# Designing a nanobody against a Rap1a immunity protein

The target is a Rap1a immunity protein domain-containing protein from an unclassified Sphingomonas.

Target sequence: MRTGWVVAVALICAPAGAQAMSVGEFLNKANALKAKGIFAMGSPDIKLLQSEMKGVSDAYRADLTAAQQAGRTPHSCPPPVGKARIGAKELLAEFEAIPAAQRGMSVKAAFYAMMKKRFPC

Starting nanobody, numbered sequentially rather than by an antibody scheme: QVQLVESGGGMVQPGGSLRLSCAASGFTFSDYNASWVRRAPGKGPEWVSTISKDSSTINYADSVKGRFTISRDNAKNTLYLQMNSLKPEDTALYYCAALNVEELAKHWGQGTQVTVSS

Co-folded model of the target and the binder:
């Protein structure tokens, strides 16, 4: 247990303080926006949901880069940036397919599971 | 890059008319519901009008019904607001907005100034 290789192990530890939204919370907010239709323009929840997905996507990309730099197998093997476009509509459909009893899981965990399923190495 | 660019604002006397335009680029405008929102000096945003992506549903705020007409041309990626019988209380910065709730996406323009004064 030398400090040099312990520092390399610390690069594997994702920030533990990220409070990730659950799939259930994400779906509840997305469905409330759909019910409002055109009146959702003023809702802060569109920006909140976009920010959650940006944070998850950024973390995913950082994890892929970290694995590559360390010579480890990455979490999953997506196509190059710009060729793996997953829109919010497609993401919501994947989340709605998760059984209601399992929607306590985080959006991050669900996104990673989806990417592993779609783009195995 | 996503852009919404409003134009057609200006100064007009009470009872006059203006036609606002909003040019959309960098996204598929025809998949978006579109709205006009205005902000009067010292006030928060006020919804003016909304048109669905296929123009089948149109709504107006009570304060503008019968005077304003919203329309869109999806082939030109453009939203319009015809404003007739303008009143001093219509003075505001007018914003174009586009919303697609299925994609959790919304876009705003920079606004165009409309000033109605005698």
């Amino acid at each position: 247990m030398r400090t040099g290789w312990v520092v390399a192990v610390a690069l594997i530890c994702a920030p533990a303080g990220a409070q990730a939204m659950s799939v259930g919370e994400f779906l509840n907010k997305a469905n409330a926006l759909k019910a409002k239709g055109i009146f959702a323009m003023g809702s802060p929840d569109i920006k909140l949901l976009q920010s959650e997905m940006k944070g998850v996507s950024d973390a995913y990309r950082a994890d892929l880069t970290a694995a590559q730099q360390a010579g480890r197998t990455p979490h999953s093997c997506p196509p190059p940036v710009g060729k793996a476009r997953i829109g919010a509509k497609e993401l919501l459909a994947e989340f709605e397919a998760i059984p209601a009893a399992q929607r306590g899981m985080s959006v991050k965990a669900a996104f990673y599971a989806m990417m592993k399923k779609r783009f195995p190495c | 890059q996503v852009q919404l660019v409003e134009s057609g604002g200006g100064m007009v006397q009470p009872g006059g008319s203006l036609r606002l335009s909003c040019a959309a680029s960098g996204f598929t405008f025809s998949d978006y519901n579109a709205s006009w929102v205005r902000r009067a000096p010292g006030k928060g945003p006020e919804w003016v009008s909304t048109i669905s992506k296929d123009s089948s549903t149109i709504n107006y705020a009570d304060s503008v019904k019968g005077r304003f007409t919203i329309s869109r041309d999806n082939a030109k990626n453009t939203l319009y607001l015809q404003m007739n019988s303008l009143k001093p209380e219509d003075t505001a910065l007018y914003y174009c907005a586009a919303l697609n709730v299925e994609e959790l996406a919304k876009h705003w323009g920079q606004g165009t100034q409309v000033t109605v004064s005698s």

All structures and binding effects here are a prediction model's presumably reasonable estimates, and none has been measured.

## The CDR3 and CDR1 loops

The first mutant carries L99Y in the binder's CDR3. The starting nanobody, which serves as the baseline, cannot be placed reliably on the target, so L99 has no assignable partners. With L99Y in place, predicted binding falls. The tyrosine mutant also lacks a settled position, leaving no contacts to explain the loss.

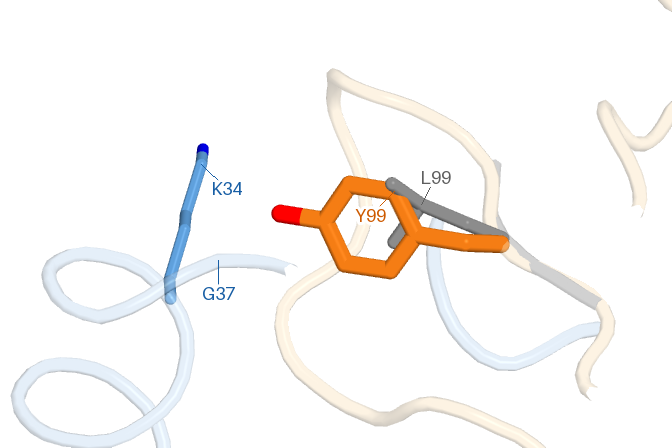
L99Y near target K34 and G37, with the old binder overlaid on the new pose, the old side chain gray, the new one orange and target residues blue. In every panel, a dashed line is a polar contact in that particular model; a bond that most other predictions lack is treated as absent in the text.

The next mutant, L99Y/A105T, pairs that tyrosine with a second CDR3 replacement, at an alanine whose partners are equally unknown. All told, this variant is predicted to bind the target more weakly than the baseline. Its placement remains uncertain, and the small polar threonine does not rescue the tyrosine mutant.

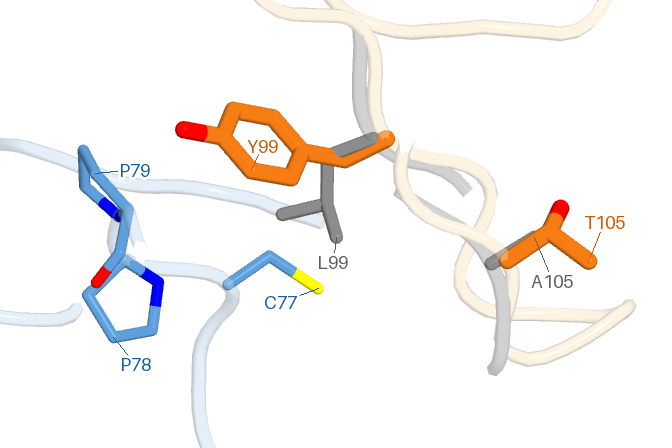
L99Y/A105T near target C77, P78 and P79, with the old binder overlaid on the new pose.

In CDR1, A34M lengthens another alanine with no assignable contacts. Assuming the binder acquires A34M, the complex is expected to be less stable. Again no dependable arrangement emerges, so the cause is unclear.

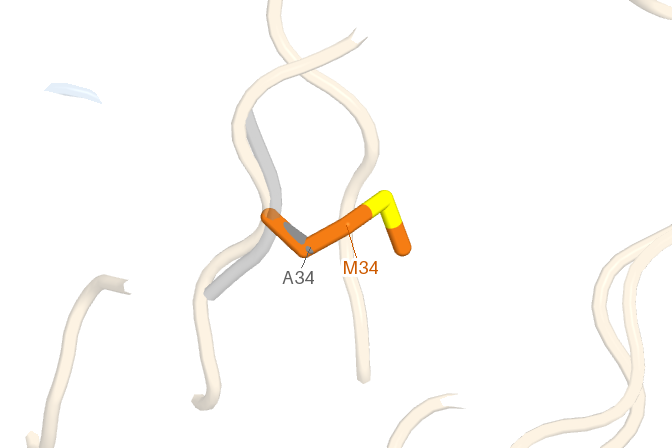
A34M with the old binder overlaid on the new pose and no target residue close enough to draw.

N33I/A105R exchanges a polar CDR1 asparagine for isoleucine and the CDR3 alanine for arginine. Neither old residue has a defined partner. Against the baseline, N33I/A105R likely wins on predicted binding by a wide margin, and it becomes the new baseline.

The nanobody now takes up a definite position, with its I33 resting against target I38. Burying these hydrophobic side chains together is a plausible source of the gain. Binder R105 lies near target R85, a pairing of like charges that would ordinarily be unfavorable. Because the replacements arrive together, however, neither can be given the credit alone.

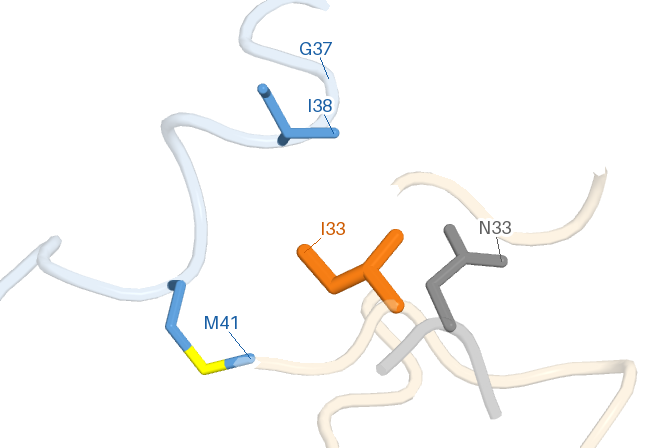
N33I beside target G37, I38 and M41.

## Loop contacts around target K34 and I38

E102D shortens an acidic CDR3 side chain that only grazes target K34, A88, K89 and L92. With E102D in place, computed binding stays about level. Aspartate brushes the same residues, while elsewhere binder N59 comes to rest on target F39. So loose a contact probably depends little on side-chain length. The baseline keeps E102.

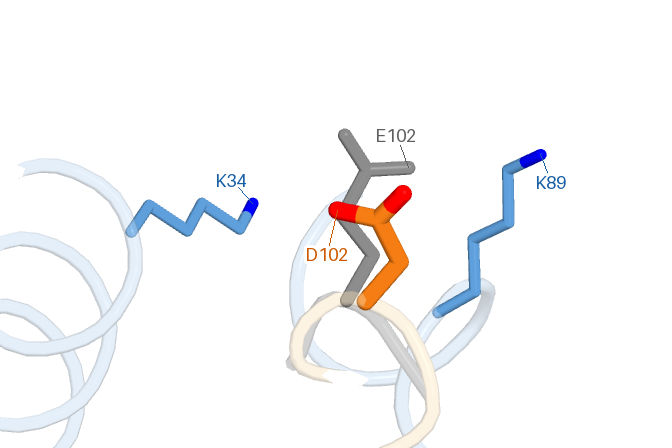
E102D beside target K34 and K89.

I33D/L99F alters binder I33, which lies against target I38, and binder L99, which nestles among target A40, M41 and I46. All told, the variant is predicted to bind far more weakly. It no longer has a reliable position on the target. Aspartate may be costly to bury against I38, or phenylalanine may fit poorly in the leucine's space, and this mutant cannot separate the two.

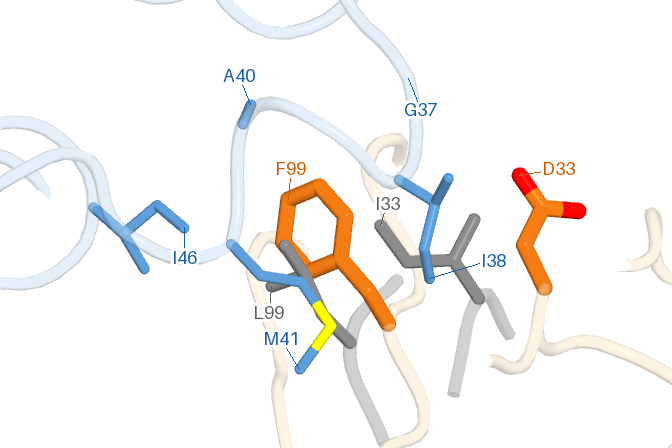
I33D/L99F among target G37, I38, A40, M41 and I46.

V101Q replaces a CDR3 valine that sits against L33 and K34 in a target helix. Assuming the binder acquires V101Q, the modelled complex will be much less stable. No trustworthy docking remains. Glutamine is longer and more polar than valine, and it probably cannot reproduce a close fit against leucine and the hydrocarbon stem of lysine.

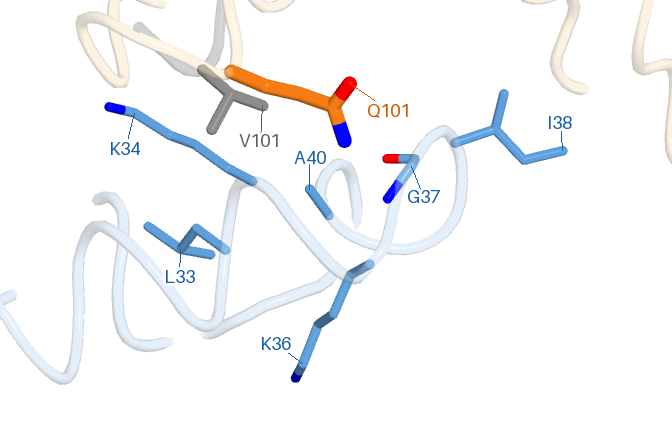
V101Q overlaid on the earlier design's pose, near target L33, K34, G37 and I38.

V101Y puts an aromatic ring in place of the same valine, next to target L33 and K34. Against the baseline, V101Y likely loses heavily on predicted binding. This mutant also has no dependable placement. Glutamine and tyrosine are both larger than valine and both end in polar groups, which suggests that the site suits a compact, nonpolar residue.

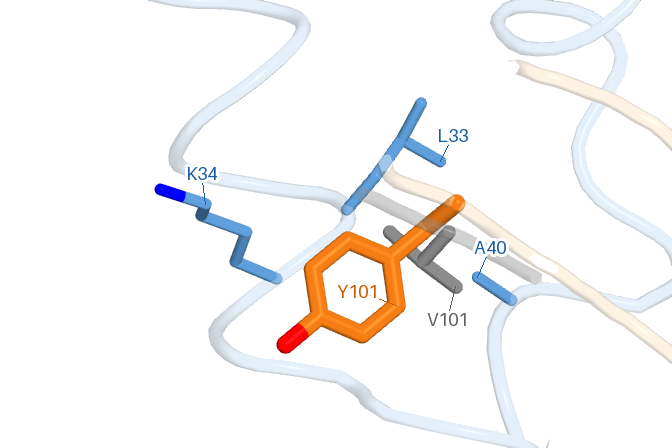
V101Y beside target L33, K34 and A40.

I33G removes the binder side chain that leans on target I38. With I33G in place, predicted binding falls. Glycine makes no lasting contact with the target. This single replacement supports a contribution from isoleucine itself, probably through hydrophobic burial, although glycine may also loosen CDR1.

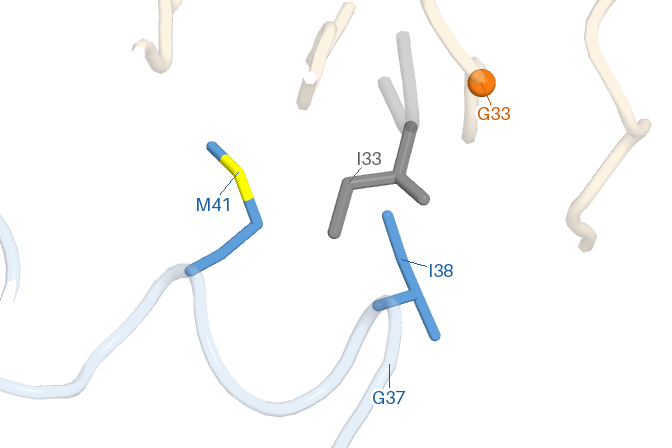
I33G near target G37, I38 and M41.

I33W/A98V enlarges both binder I33, the partner of target I38, and A98, a CDR3 residue that just reaches target M41. All told, the variant is expected to bind far more weakly, and the baseline remains N33I/A105R. The mutant cannot be positioned with confidence. Crowding around I38 and M41 is a reasonable explanation, but either replacement could be responsible.

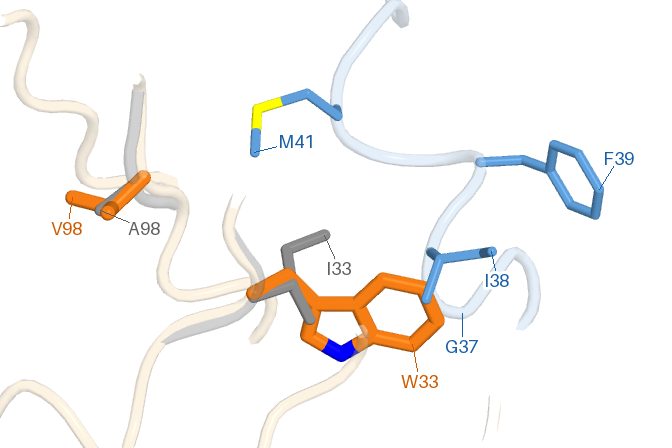
I33W/A98V overlaid on the earlier design's pose, near target G37, I38, F39 and M41.

## CDR2 beside target I38

T57Q changes a CDR2 threonine that also lies against target I38. Assuming the binder acquires T57Q, the complex is predicted to be more stable, and the replacement joins the baseline. Glutamine keeps the I38 contact, and binder N59 settles onto target F39. The longer side chain may let CDR2 sit more comfortably. The F39 contact is unlikely to be the whole explanation, since it also appears with E102D, which brings no gain.

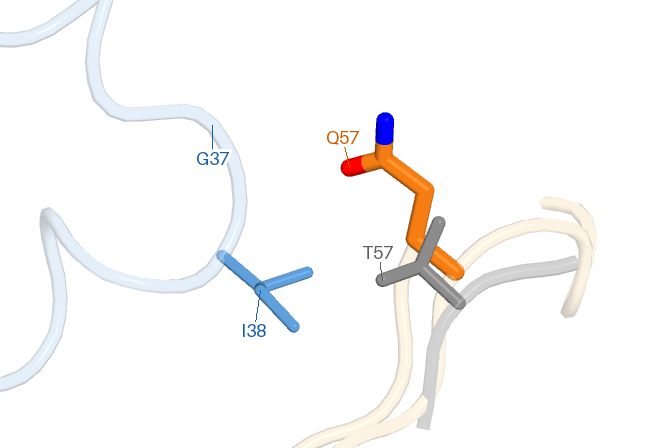
T57Q beside target G37 and I38.

## CDR3 and CDR1 along the target helices

L104I rearranges the branching of a CDR3 leucine that touches target L49 and A88 and forms a backbone hydrogen bond to target Q50. Against the baseline, L104I likely ties on predicted binding and is not carried forward. Isoleucine keeps those interactions and also reaches target I46 and M53, while binder E102 gains a salt bridge to target K89. Either aliphatic residue seems to serve, and additional contacts need not mean a better complex.

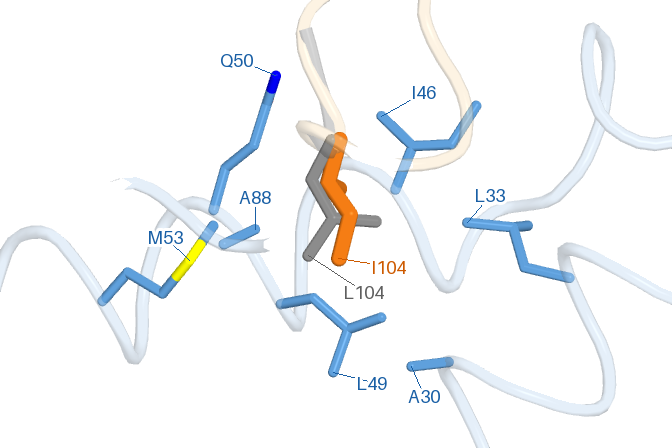
L104I among target I46, L49, Q50, M53 and A88.

K106I replaces a CDR3 lysine that lies along target M41 and hydrogen-bonds to its backbone. With K106I in place, computed binding falls sharply. Isoleucine only skims target M41, I46 and Q50, and a hydrogen bond between the backbones of binder E102 and target K89 disappears. Lysine's reach and its terminal hydrogen-bond donor, both absent in isoleucine, probably help to anchor the loop.

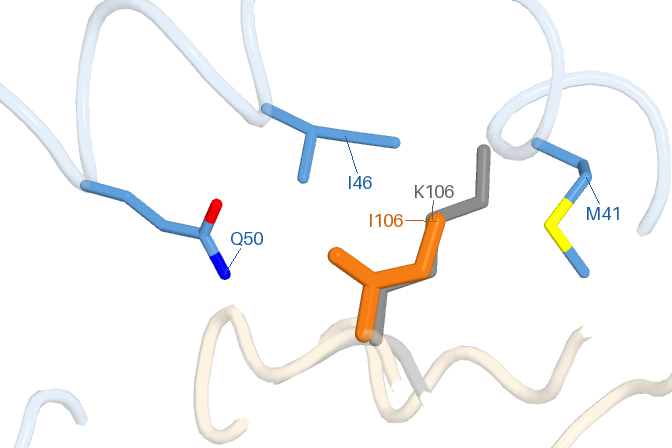
K106I near target M41, I46 and Q50.

E102W substitutes tryptophan for the glutamate whose backbone, in the present baseline, bonds to that of target K89. All told, the E102W variant is predicted to bind far more weakly. Its position on the target becomes uncertain. Since aspartate is tolerated here, the likely trouble is the bulky ring, the loss of negative charge near target K34 and K89, or both.

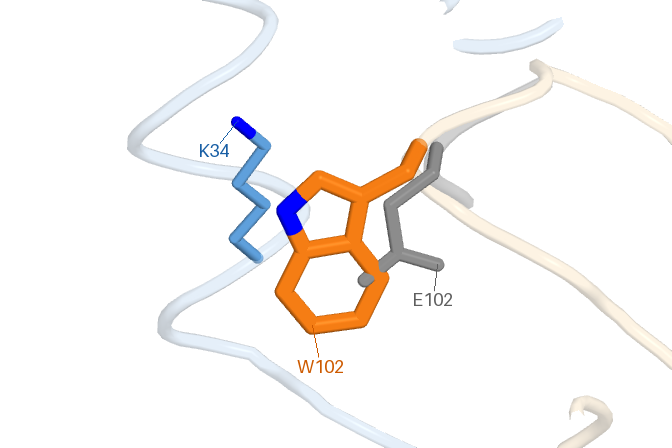
E102W near target K34.

I33E/K106T changes binder I33, now touching target I38 and M41, together with the lysine that bonds to the M41 backbone. Assuming the binder acquires both, the modelled complex will be much less stable.

E33 hydrogen-bonds to the backbone of target I38, while T106 rests on target M41 and I46 without lysine's hydrogen bond. The wider interface shifts as well. Binder W47, E103 and W108 gain contacts with target F39, A88 and M41, respectively, while binder S35, Q57 and N59 lose theirs with M41, I38 and F39. A charge beside the hydrophobic patch and the missing lysine bond are both plausible causes.

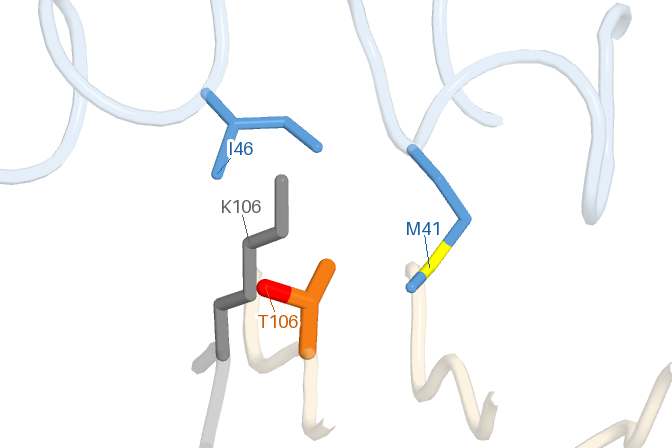
K106T beside target M41 and I46.

A34M/R105A enlarges a CDR1 alanine at the fringe of target M41 and removes the binder arginine near target R85. Against the baseline, the pair likely loses a great deal of predicted binding.

M34 still only grazes M41, and A105 lightly touches target Q50. Binder I33 and K106 no longer pack against M41, and N59 leaves target F39. Relieving the apparent charge repulsion is thus not enough to make this pair favorable. A34M alone is also harmful in the starting nanobody, so the loss does not prove that arginine is needed.

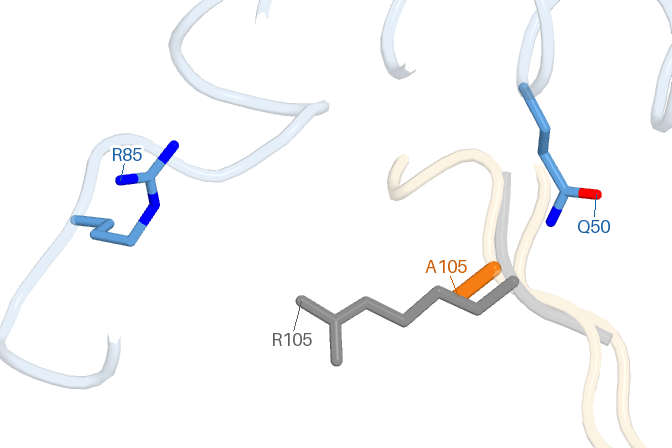
R105A near target Q50 and R85.

## Around target I38, M41 and K34

T50V swaps a hydroxyl for a methyl group on a CDR2 residue that presses against target I38. With T50V in place, predicted binding rises, and the replacement enters the baseline. Valine keeps the I38 contact with nearly the same shape, probably sparing the cost of burying a polar group. Binder K106 stops packing against target M41 but retains its hydrogen bond, which suggests that the bond is the more useful part of that interaction.

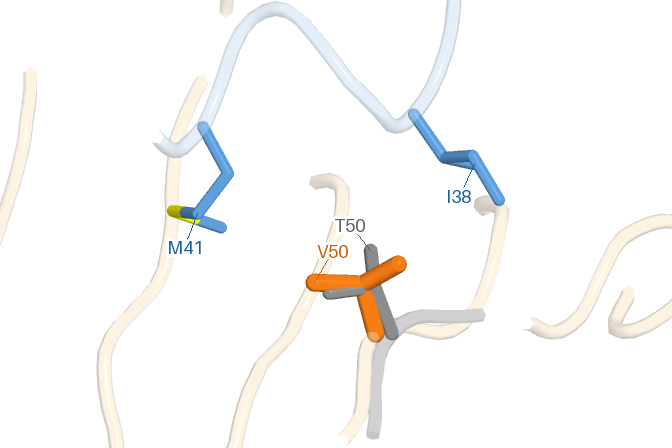
T50V beside target I38 and M41.

A34T/E102D alters two lightly engaged binder residues: A34 brushes target M41, and E102 now only skirts target A88, K89 and L92. All told, the variant is predicted to bind about as well as the baseline, and it is not kept. T34 remains at the edge of M41, while D102 forms a salt bridge with target K34. An exposed ion pair may add little in competition with water, or the two replacements may offset each other.

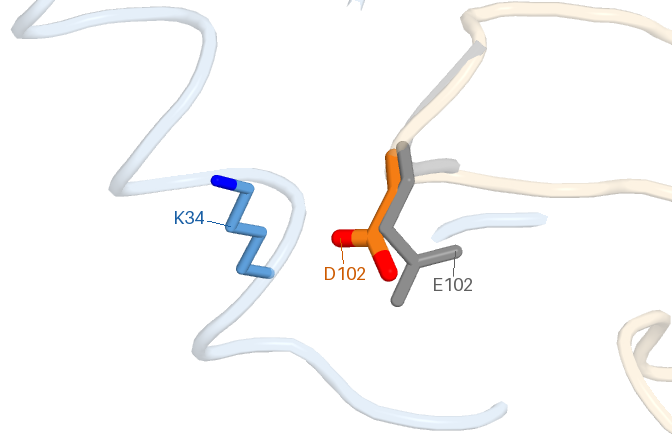
E102D beside target K34.

## The whole interface

The best design is N33I/T50V/T57Q/A105R. It is predicted to bind far better than the starting nanobody, although confidence in its modelled interface is only moderate.

Final sequence: QVQLVESGGGMVQPGGSLRLSCAASGFTFSDYIASWVRRAPGKGPEWVSVISKDSSQINYADSVKGRFTISRDNAKNTLYLQMNSLKPEDTALYYCAALNVEELRKHWGQGTQVTVSS

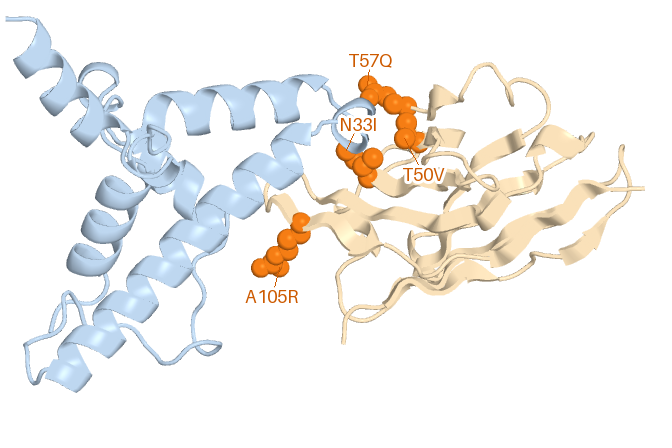
The final complex, with the target pale blue, the binder pale orange and the side chains that differ from the start shown as orange spheres.

The predictions favor a binder that surrounds the target's hydrophobic stretch from I38 to M41 with moderately sized side chains. Binder I33 and V50 supply branched aliphatic surfaces for target I38, and glutamine is preferred to threonine at binder position 57 beside them. Binder N59 covers target F39, while S35, W47 and L99 join I33 around target M41.

In CDR3, the predictions favor a compact valine at 101 against target L33 and K34, leucine or isoleucine at 104 against target L49, M53 and A88, and lysine at 106 to bond with the M41 backbone. Either acidic residue serves at 102. Binder E103 rests on target K89 despite the nearby like charge of E90, and binder R105 is best retained, though its contacts do not explain a benefit.

The predictions disfavor glycine at binder position 33, larger polar residues at 101, tryptophan at 102 and loss of the lysine at 106. Acidic or very bulky residues at 33, aromatic rings at 99 and methionine at 34 also look unfavorable, with less certainty, because that evidence comes from paired replacements or from binders with no reliable placement.